A nanobody against a GNAT family N-acetyltransferase

The starting design was a 113-residue nanobody, modelled against one face of a GNAT family N-acetyltransferase from Carnobacteriaceae. Every structure and every verdict on binding that follows was computed, not measured.

The target sequence: MITYSMTKEITDEQLRQLYTSVGWCAYTNTFDDLSILLDKAIQVITAWDDNKLVGLIRTIGDGVYVEVIQDLLVLPEYQGNGIGKYLLTRACEGAEDKKQVFLLTESGAENKKALSFYSKQPYFSAFSGISITGFYKTQHILK

The starting nanobody: EVQLVESGGGVVQPGGSLRLSCVASRITDGPRTMAWYRQTPGNQRDWLATILRRGGTNYADSVKGRFTVSRDNAKNTVYLQMNSLRPEDTALYYCRDLLDDYWGQGTLVTVSS

In silico complex, binder last:
Amino acid sequence: MITYSMTKEITDEQLRQLYTSVGWCAYTNTFDDLSILLDKAIQVITAWDDNKLVGLIRTIGDGVYVEVIQDLLVLPEYQGNGIGKYLLTRACEGAEDKKQVFLLTESGAENKKALSFYSKQPYFSAFSGISITGFYKTQHILK
Amino acid sequence: EVQLVESGGGVVQPGGSLRLSCVASRITDGPRTMAWYRQTPGNQRDWLATILRRGGTNYADSVKGRFTVSRDNAKNTVYLQMNSLRPEDTALYYCRDLLDDYWGQGTLVTVSS
Repeated sequence: MITYSMTKEITDEQLRQLYTSVGWCAYTNTFDDLSILLDKAIQVITAWDDNKLVGLIRTIGDGVYVEVIQDLLVLPEYQGNGIGKYLLTRACEGAEDKKQVFLLTESGAENKKALSFYSKQPYFSAFSGISITGFYKTQHILK
Repeated sequence: EVQLVESGGGVVQPGGSLRLSCVASRITDGPRTMAWYRQTPGNQRDWLATILRRGGTNYADSVKGRFTVSRDNAKNTVYLQMNSLRPEDTALYYCRDLLDDYWGQGTLVTVSS
């Protein structure tokens, strides 16, 4: 039975297991303790199979106007069981007092499953057809 | 388990208005995030509007400006106000509990002159 929690008391080991399982190595390569990702988050919502962390959604923002859904992760063997939908719905509910809510994801063919998932959710519009564009910069972070 | 019952469908002339209701029962954990959909024969259900627990809303482009979703949490009821109805709005209209993925039975709207 899957249970959900808003606790930020999650061990580094649990976080690393989840993030590496989905191939998100940028964070695991940058930080010695992944719990630092949770410290500044506006929302952290987690999914559990007993004591096993199987899913997580993390949002960031200014707390007043804008919120960004930064991470949505579900262990591969638990995907397709409604966990991602539940996490996303709860995050959207927690952000309903924010004027702007964004989700950014890769647009390539290797991300087709995630793109299909997001396009079916009744919360977001794609940027096409609106007067918004994005610009991107990436940097190496010194510890 | 949550039970959803739609009502308010009927026959209306083009340009007319209808207000649909969706009453939710057996709710134990507070108001539900709800959505309205419609379905024409031979087609998939099309999303129309979503309303969050505290009233935040989002609409499909096809109905934005004509349809308004609202809620009365004291009555566990979600409404769909449909204005400026067109023949292409003829469909079976459903409400959906997005969290647990429950559907109502639907209420029929016919727009005909």

We number each chain sequentially, with no antibody scheme. Let's begin with how the binder sat. Its CDR2 faced two acidic target residues, E93 on a helix and E96 in a loop. R53 and R54 formed salt bridges with those two, respectively, while the backbone of positions 54 to 56 hydrogen-bonded to E96. From CDR1, the binder's T33 also hydrogen-bonded to E93.

The binder's W47, T50, L52, N58 and L98 gathered around the target's P122 and Y123. In CDR3, L99 lay against the target's helical Y86, T89 and R90, while D101 and R96 sat near the target's K85. Each variant was built on the best design so far, the incumbent, and compared with it.

1. With R to I at position 53 and G to Q at position 55, the interface was predicted to bind about the same. I53 gave up the salt bridge to the target's E93, but still touched it and escaped the like charge of the target's R90, so loss and relief may have cancelled. Q55 kept the backbone hydrogen bond to the target's E96. The starting design stayed.

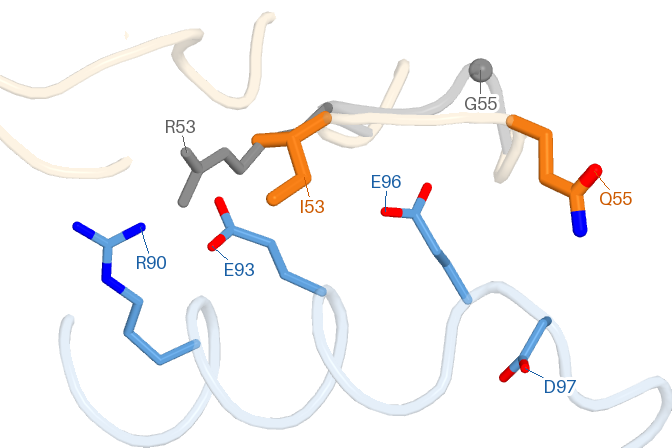
Binder substitutions R53I and G55Q near target R90, E93 and E96, with old side chains gray, new ones orange and target residues blue. The close-ups each come from a single predicted structure, whose polar contacts are dashed; some don't hold up in repeat predictions, and the text doesn't count them.

2. When we put in L to F at position 52 and G to R at position 55, predicted affinity rose. Leucine had touched the target's E96 and Y123, and the broader ring reached C92 and E93 as well. R55 made only the backbone bond that glycine had. Elsewhere, the binder's W47 gained contacts with the target's P122 and Y123, while D101 lost its salt bridge. Fuller packing by F52 seemed the likelier cause, though it was not isolated. Both substitutions were carried forward.

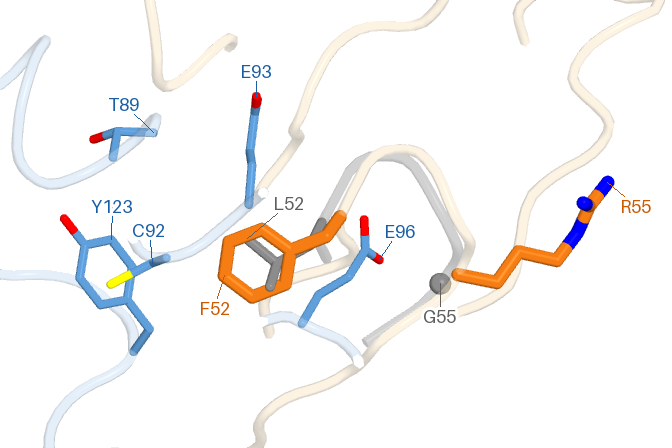
L52F and G55R, with target C92, E93, E96 and Y123.

3. Benchmarked against the incumbent, T to L at position 33 ranked far lower for predicted binding. Threonine had rested against the target's E93 and hydrogen-bonded to it, and the variant could not be placed with confidence. Leucine is bulkier and has no hydroxyl, so it may have crowded a carboxylate it could not satisfy. We kept T33.

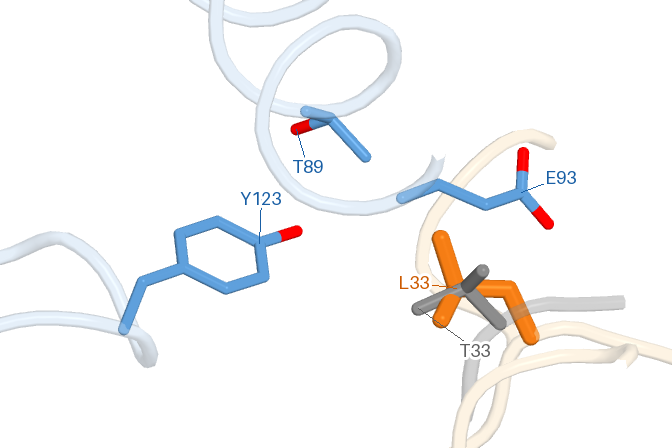
T33L, with target T89, E93 and Y123.

4. Against the incumbent, L to P at position 98 likely lost on binding, and by a wide margin. No reliable binding mode emerged. Leucine had covered the target's P122 and Y123 and made a backbone hydrogen bond to its K85. Proline offers less reach and restricts the backbone, so it plausibly disturbed both the packing and the shape of CDR3. L98 stayed.

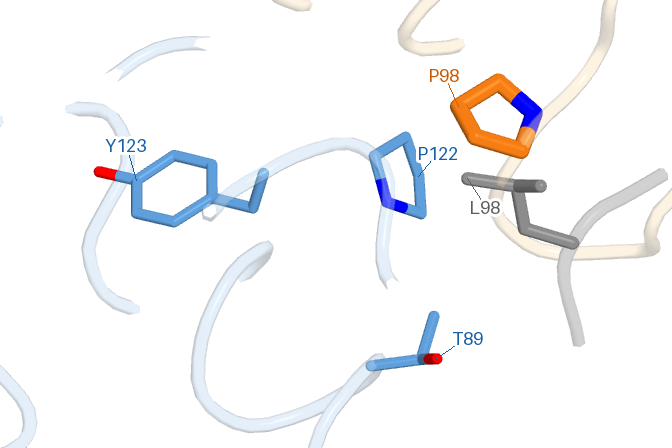
L98P, with target T89, P122 and Y123.

5. For the variant with T to L at position 50 and R to Y at position 54, the interface was predicted to bind worse. L50 traded a hydrogen bond to the backbone of the target's P122 for contact with Y123, and the binder's W47 lost its own bond to P122. Y54 still touched the target's E96, but without the salt bridge or arginine's bond to the E93 backbone. New salt bridges elsewhere did not compensate. Either substitution could have been responsible, and neither was kept.

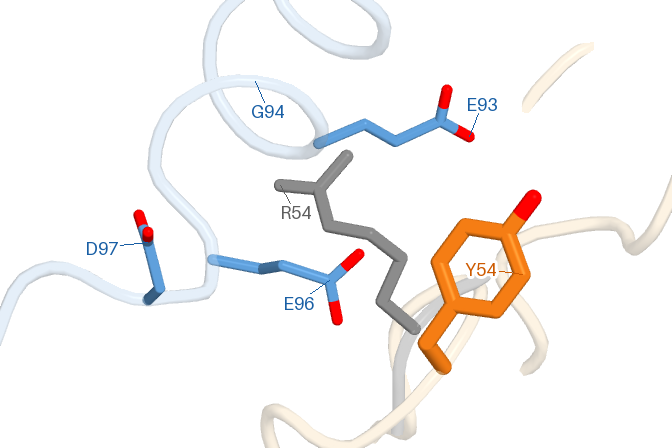
R54Y, with target E93, E96 and D97.

6. When we changed L to F at position 99, predicted affinity fell sharply. Leucine had fitted against the target's Y86, T89 and R90, whereas the variant found no convincing position on the target. Both side chains are hydrophobic, so the trouble was presumably the size and rigid shape of the ring. L99 remained.

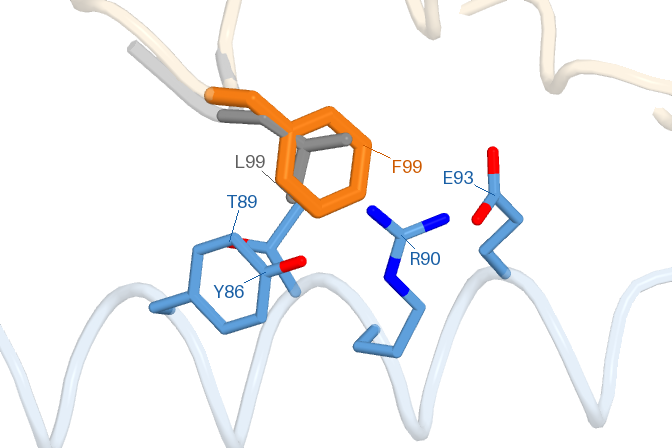
L99F, with target Y86, T89, R90 and E93.

7. Set beside the incumbent, G to S at position 56 ranked higher for predicted binding. Glycine had offered the target's E96 only a backbone hydrogen bond. Serine kept that, added a side-chain hydrogen bond and nestled against the glutamate, and the binder's R53 backbone joined in too. A small hydroxyl is a natural partner for a carboxylate, which probably explained the gain. S56 entered the incumbent.

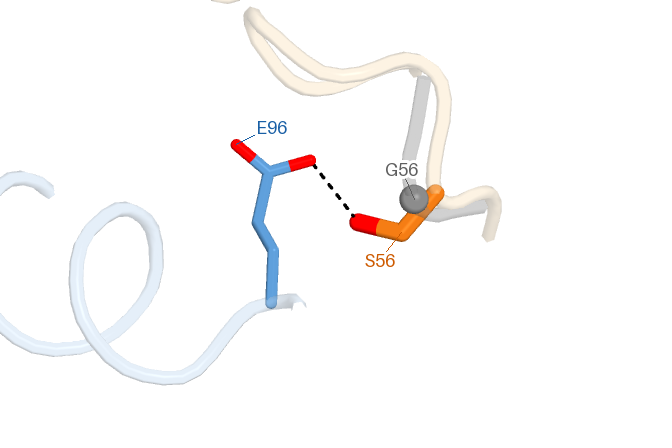
G56S, with target E96.

8. Against the incumbent, R to G at position 54 likely tied on binding. Look at what disappeared: the salt bridge and packing with the target's E96, and a hydrogen bond to the backbone of E93. Position 54 retained only its backbone bond to E96. Apparently the arginine side chain added little overall, perhaps because salt bridges compete with water. A tie left the incumbent unchanged.

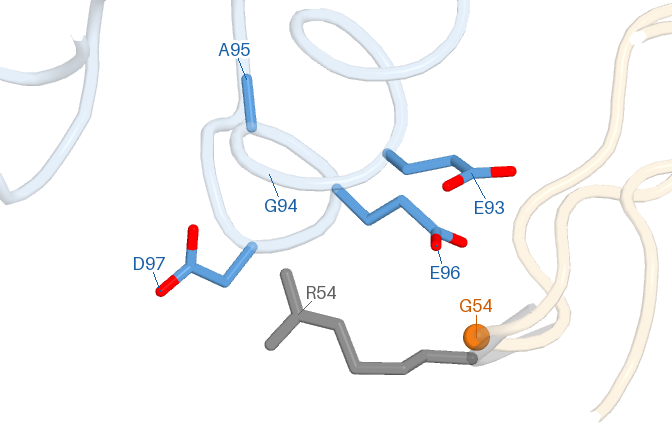
R54G, with target E93, E96 and D97.

9. With F to K at position 52, the interface was predicted to bind far worse. The ring had spanned the target's C92, E93, E96 and Y123, and without it the complex had no dependable arrangement. You might expect lysine to suit two nearby glutamates, but this spot seemed to need hydrophobic surface rather than charge. F52 was retained.

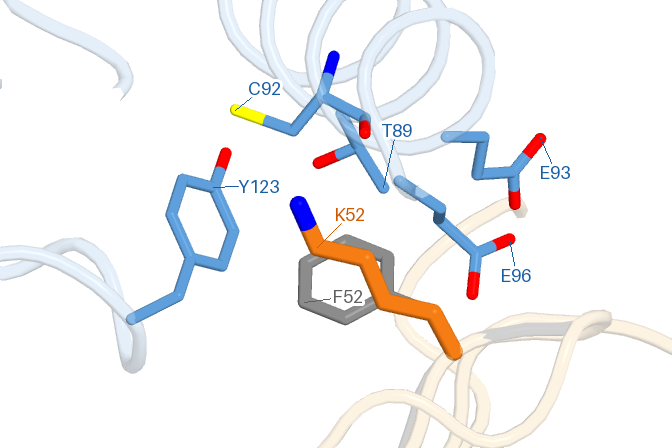
F52K laid onto the earlier design's pose, with target C92, E93, E96 and Y123.

10. When we combined R to K at position 53 with R to G at position 54, predicted affinity held. Lysine preserved the salt bridge to the target's E93 and avoided the close approach to its R90, though the backbone bond from position 53 to the target's E96 was lost. G54 again kept just its own backbone bond. Neither arginine appeared essential, but the incumbent stood.

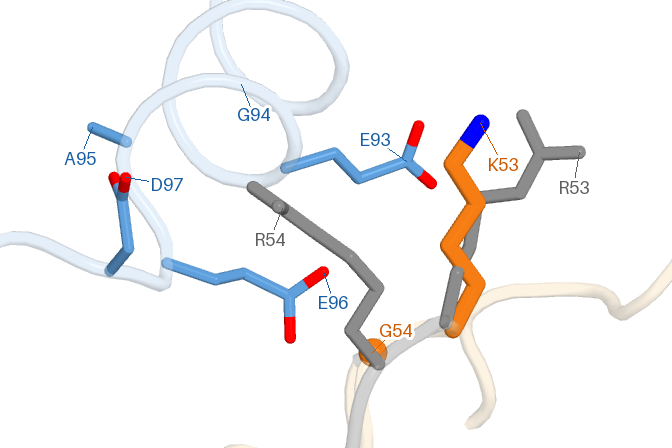
R53K and R54G, with target E93, E96 and D97.

11. Benchmarked against the incumbent, R to G at position 55 with D to E at position 101 ranked about equally for predicted binding. Glycine made the same backbone bond to the target's E96 as arginine had. Aspartate had touched the target's K85, while glutamate found no lasting partner. This supported the idea that F52, rather than R55, had driven the gain in variant 2. Neither substitution was adopted here.

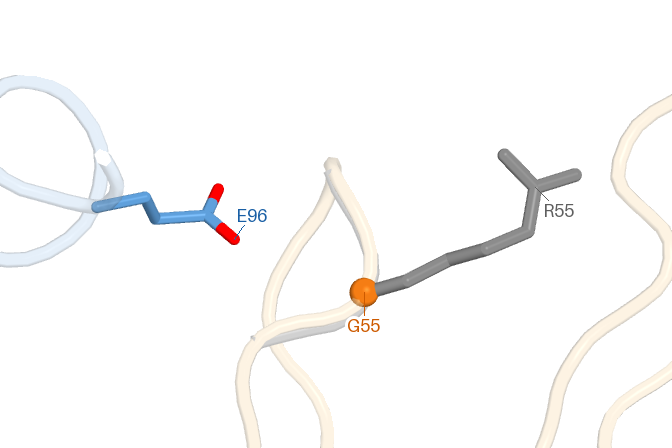
R55G, with target E96.

12. Against the incumbent, L to R at position 99 likely lost on binding. Arginine still touched the target's Y86 and gained a salt bridge to E93, but it gave up leucine's packing on T89 and R90 and brought a positive charge close to the latter. The new ion pair apparently could not pay for that. Leucine stayed.

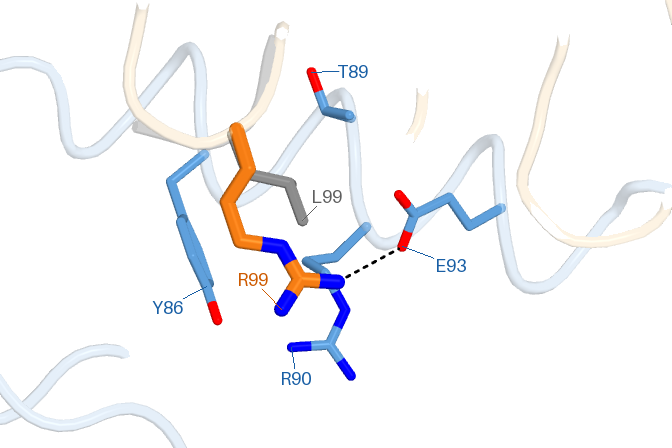
L99R, with target Y86, T89, R90 and E93.

13. For the variant with R to K at position 54 and L to K at position 98, the interface was predicted to bind far worse. It yielded no trustworthy complex to inspect. Since position 54 had tolerated losing its side chain altogether, suspicion fell on K98, which put a charge where leucine had covered the rings of the target's P122 and Y123. Both were discarded.

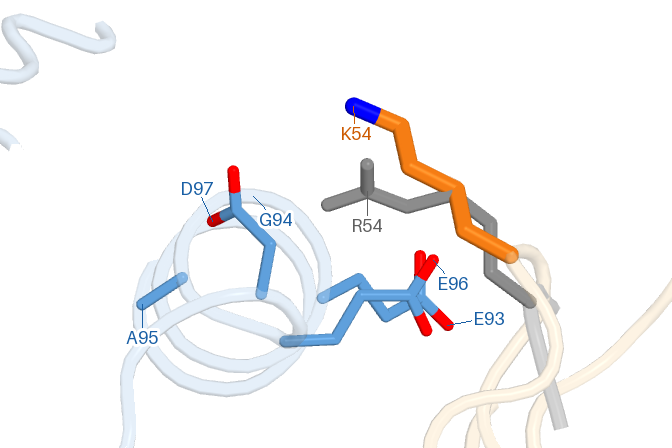
R54K, with target E93, E96 and D97.

14. When we made three substitutions, R to N at position 54, S to R at position 56 and L to V at position 99, predicted affinity fell steeply. The binder's placement became uncertain. Arginine may have been too large for serine's place beside the target's E96, or valine too short to cover the target's helix. We could not separate the three effects, and the incumbent remained.

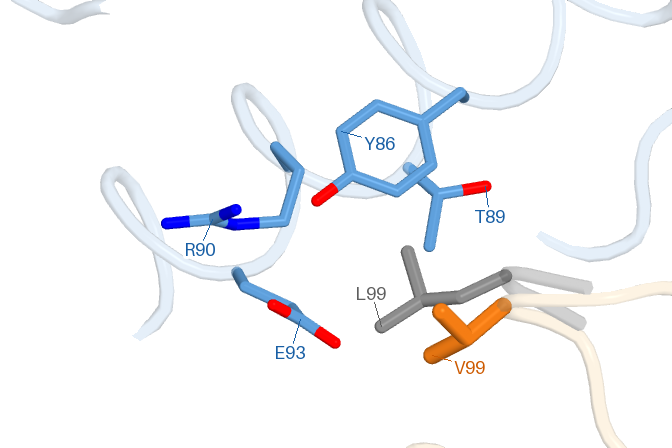
L99V, with target Y86, T89, R90 and E93.

15. Compared with the incumbent, R to G at positions 54 and 55 with L to I at position 99 ranked higher for predicted binding. Both glycines kept their backbone bonds to the target's E96. Isoleucine lay against the target's Y86, T89 and R90 much as leucine had, though it no longer touched E93, and the binder's D29 gained a salt bridge to R90. A better aliphatic fit or a more pliable CDR2 may have helped, but the contacts did not settle it. All three were carried forward.

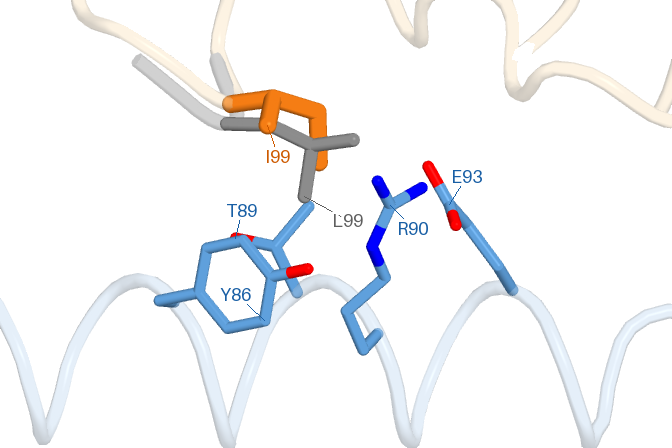
L99I, with target Y86, T89, R90 and E93.

16. Against the incumbent, D to E at position 101 likely tied on binding. Both acids formed a salt bridge with the target's K85, and the longer glutamate also leaned against it. Meanwhile the binder's D29 lost its salt bridge, and L98 lost contact with the target's Y123. Either acid seemed to serve, and D101 stayed.

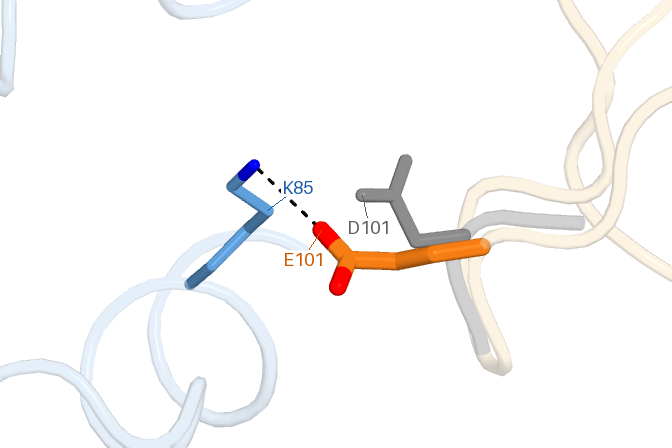
D101E, with target K85.

17. With R to E at position 53, G to I at position 55 and S to R at position 56, the interface was predicted to bind far worse. No credible complex was found. E53 would have put a negative charge beside the target's E93, while I55 and R56 added bulk to the turn around the target's E96. R56 had also appeared in variant 14, but never alone, so the blame remained uncertain. None was kept.

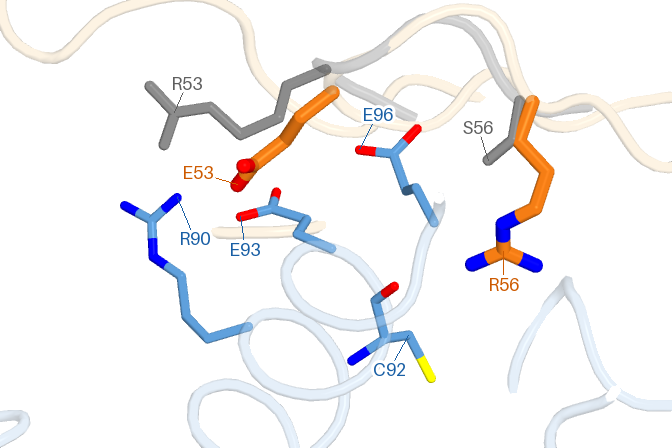
R53E and S56R laid onto the earlier design's pose, with target R90, C92, E93 and E96.

18. When we put in R to Y at position 96 and D to E at position 101, predicted affinity rose. The binder's R96 had placed a positive charge near the target's K85, and tyrosine offered that lysine a hydrogen bond instead. E101 maintained the salt bridge to K85, and L98 gained contact with the target's T89, although D29 lost its salt bridge. Because E101 alone had tied on this same incumbent, the gain probably came from Y96. Both were kept.

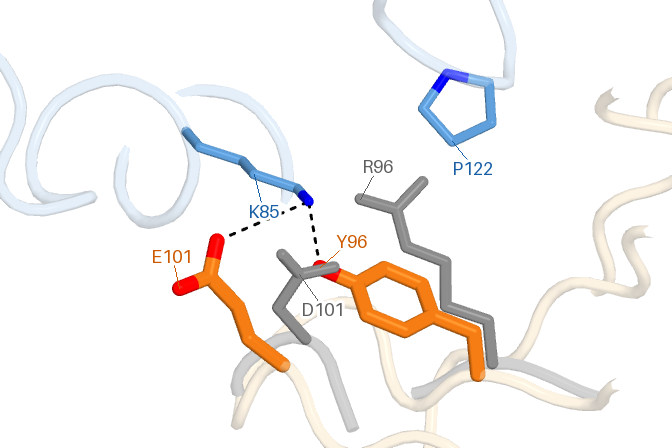
R96Y and D101E, with target K85 and P122.

That last variant was the best overall, with a confidently modelled interface and far better predicted binding than the start. It carried F52, G54, S56, Y96, I99 and E101, and position 55 had returned to its original glycine.

The final nanobody: EVQLVESGGGVVQPGGSLRLSCVASRITDGPRTMAWYRQTPGNQRDWLATIFRGGSTNYADSVKGRFTVSRDNAKNTVYLQMNSLRPEDTALYYCYDLIDEYWGQGTLVTVSS

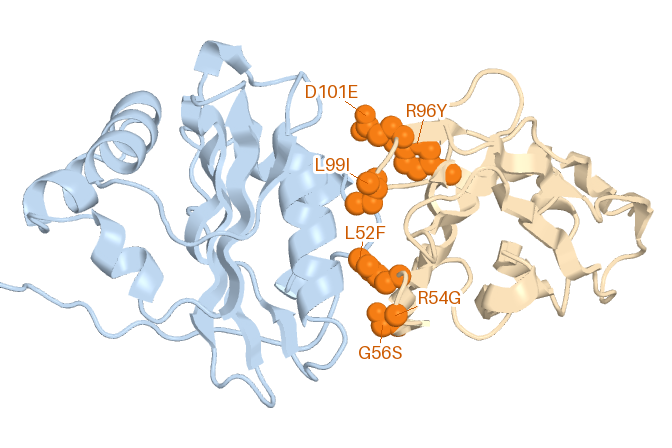
The whole final complex, with the target pale blue, the binder pale orange and side chains that differ from the start as orange spheres.

So what did this target want from a binder? The predictions favored three hydrophobic anchors: phenylalanine at position 52 between the target's helix and Y123, leucine at 98 over the target's P122 and Y123, and isoleucine or leucine at 99 against its Y86, T89 and R90.

Around those anchors, they favored small hydroxyl-bearing side chains, with the binder's T33 at the target's E93 and S56 at its E96. T50 and W47, which hydrogen-bonded to the backbone of the target's P122, also looked worth keeping. Positions 54 and 55 seemed to work through their backbones, so glycine sufficed. Beside the target's K85, the preference was for tyrosine over arginine at binder position 96, with an acid at 101.

The predictions disfavored charge at the anchors, proline at 98, an aromatic ring at 99 and leucine at 33. Arginine at 56, glutamate at 53 and valine at 99 were suspect too, though each was only tried alongside other substitutions. Overall, well-fitted packing and short hydrogen bonds appeared to count for more than extra salt bridges.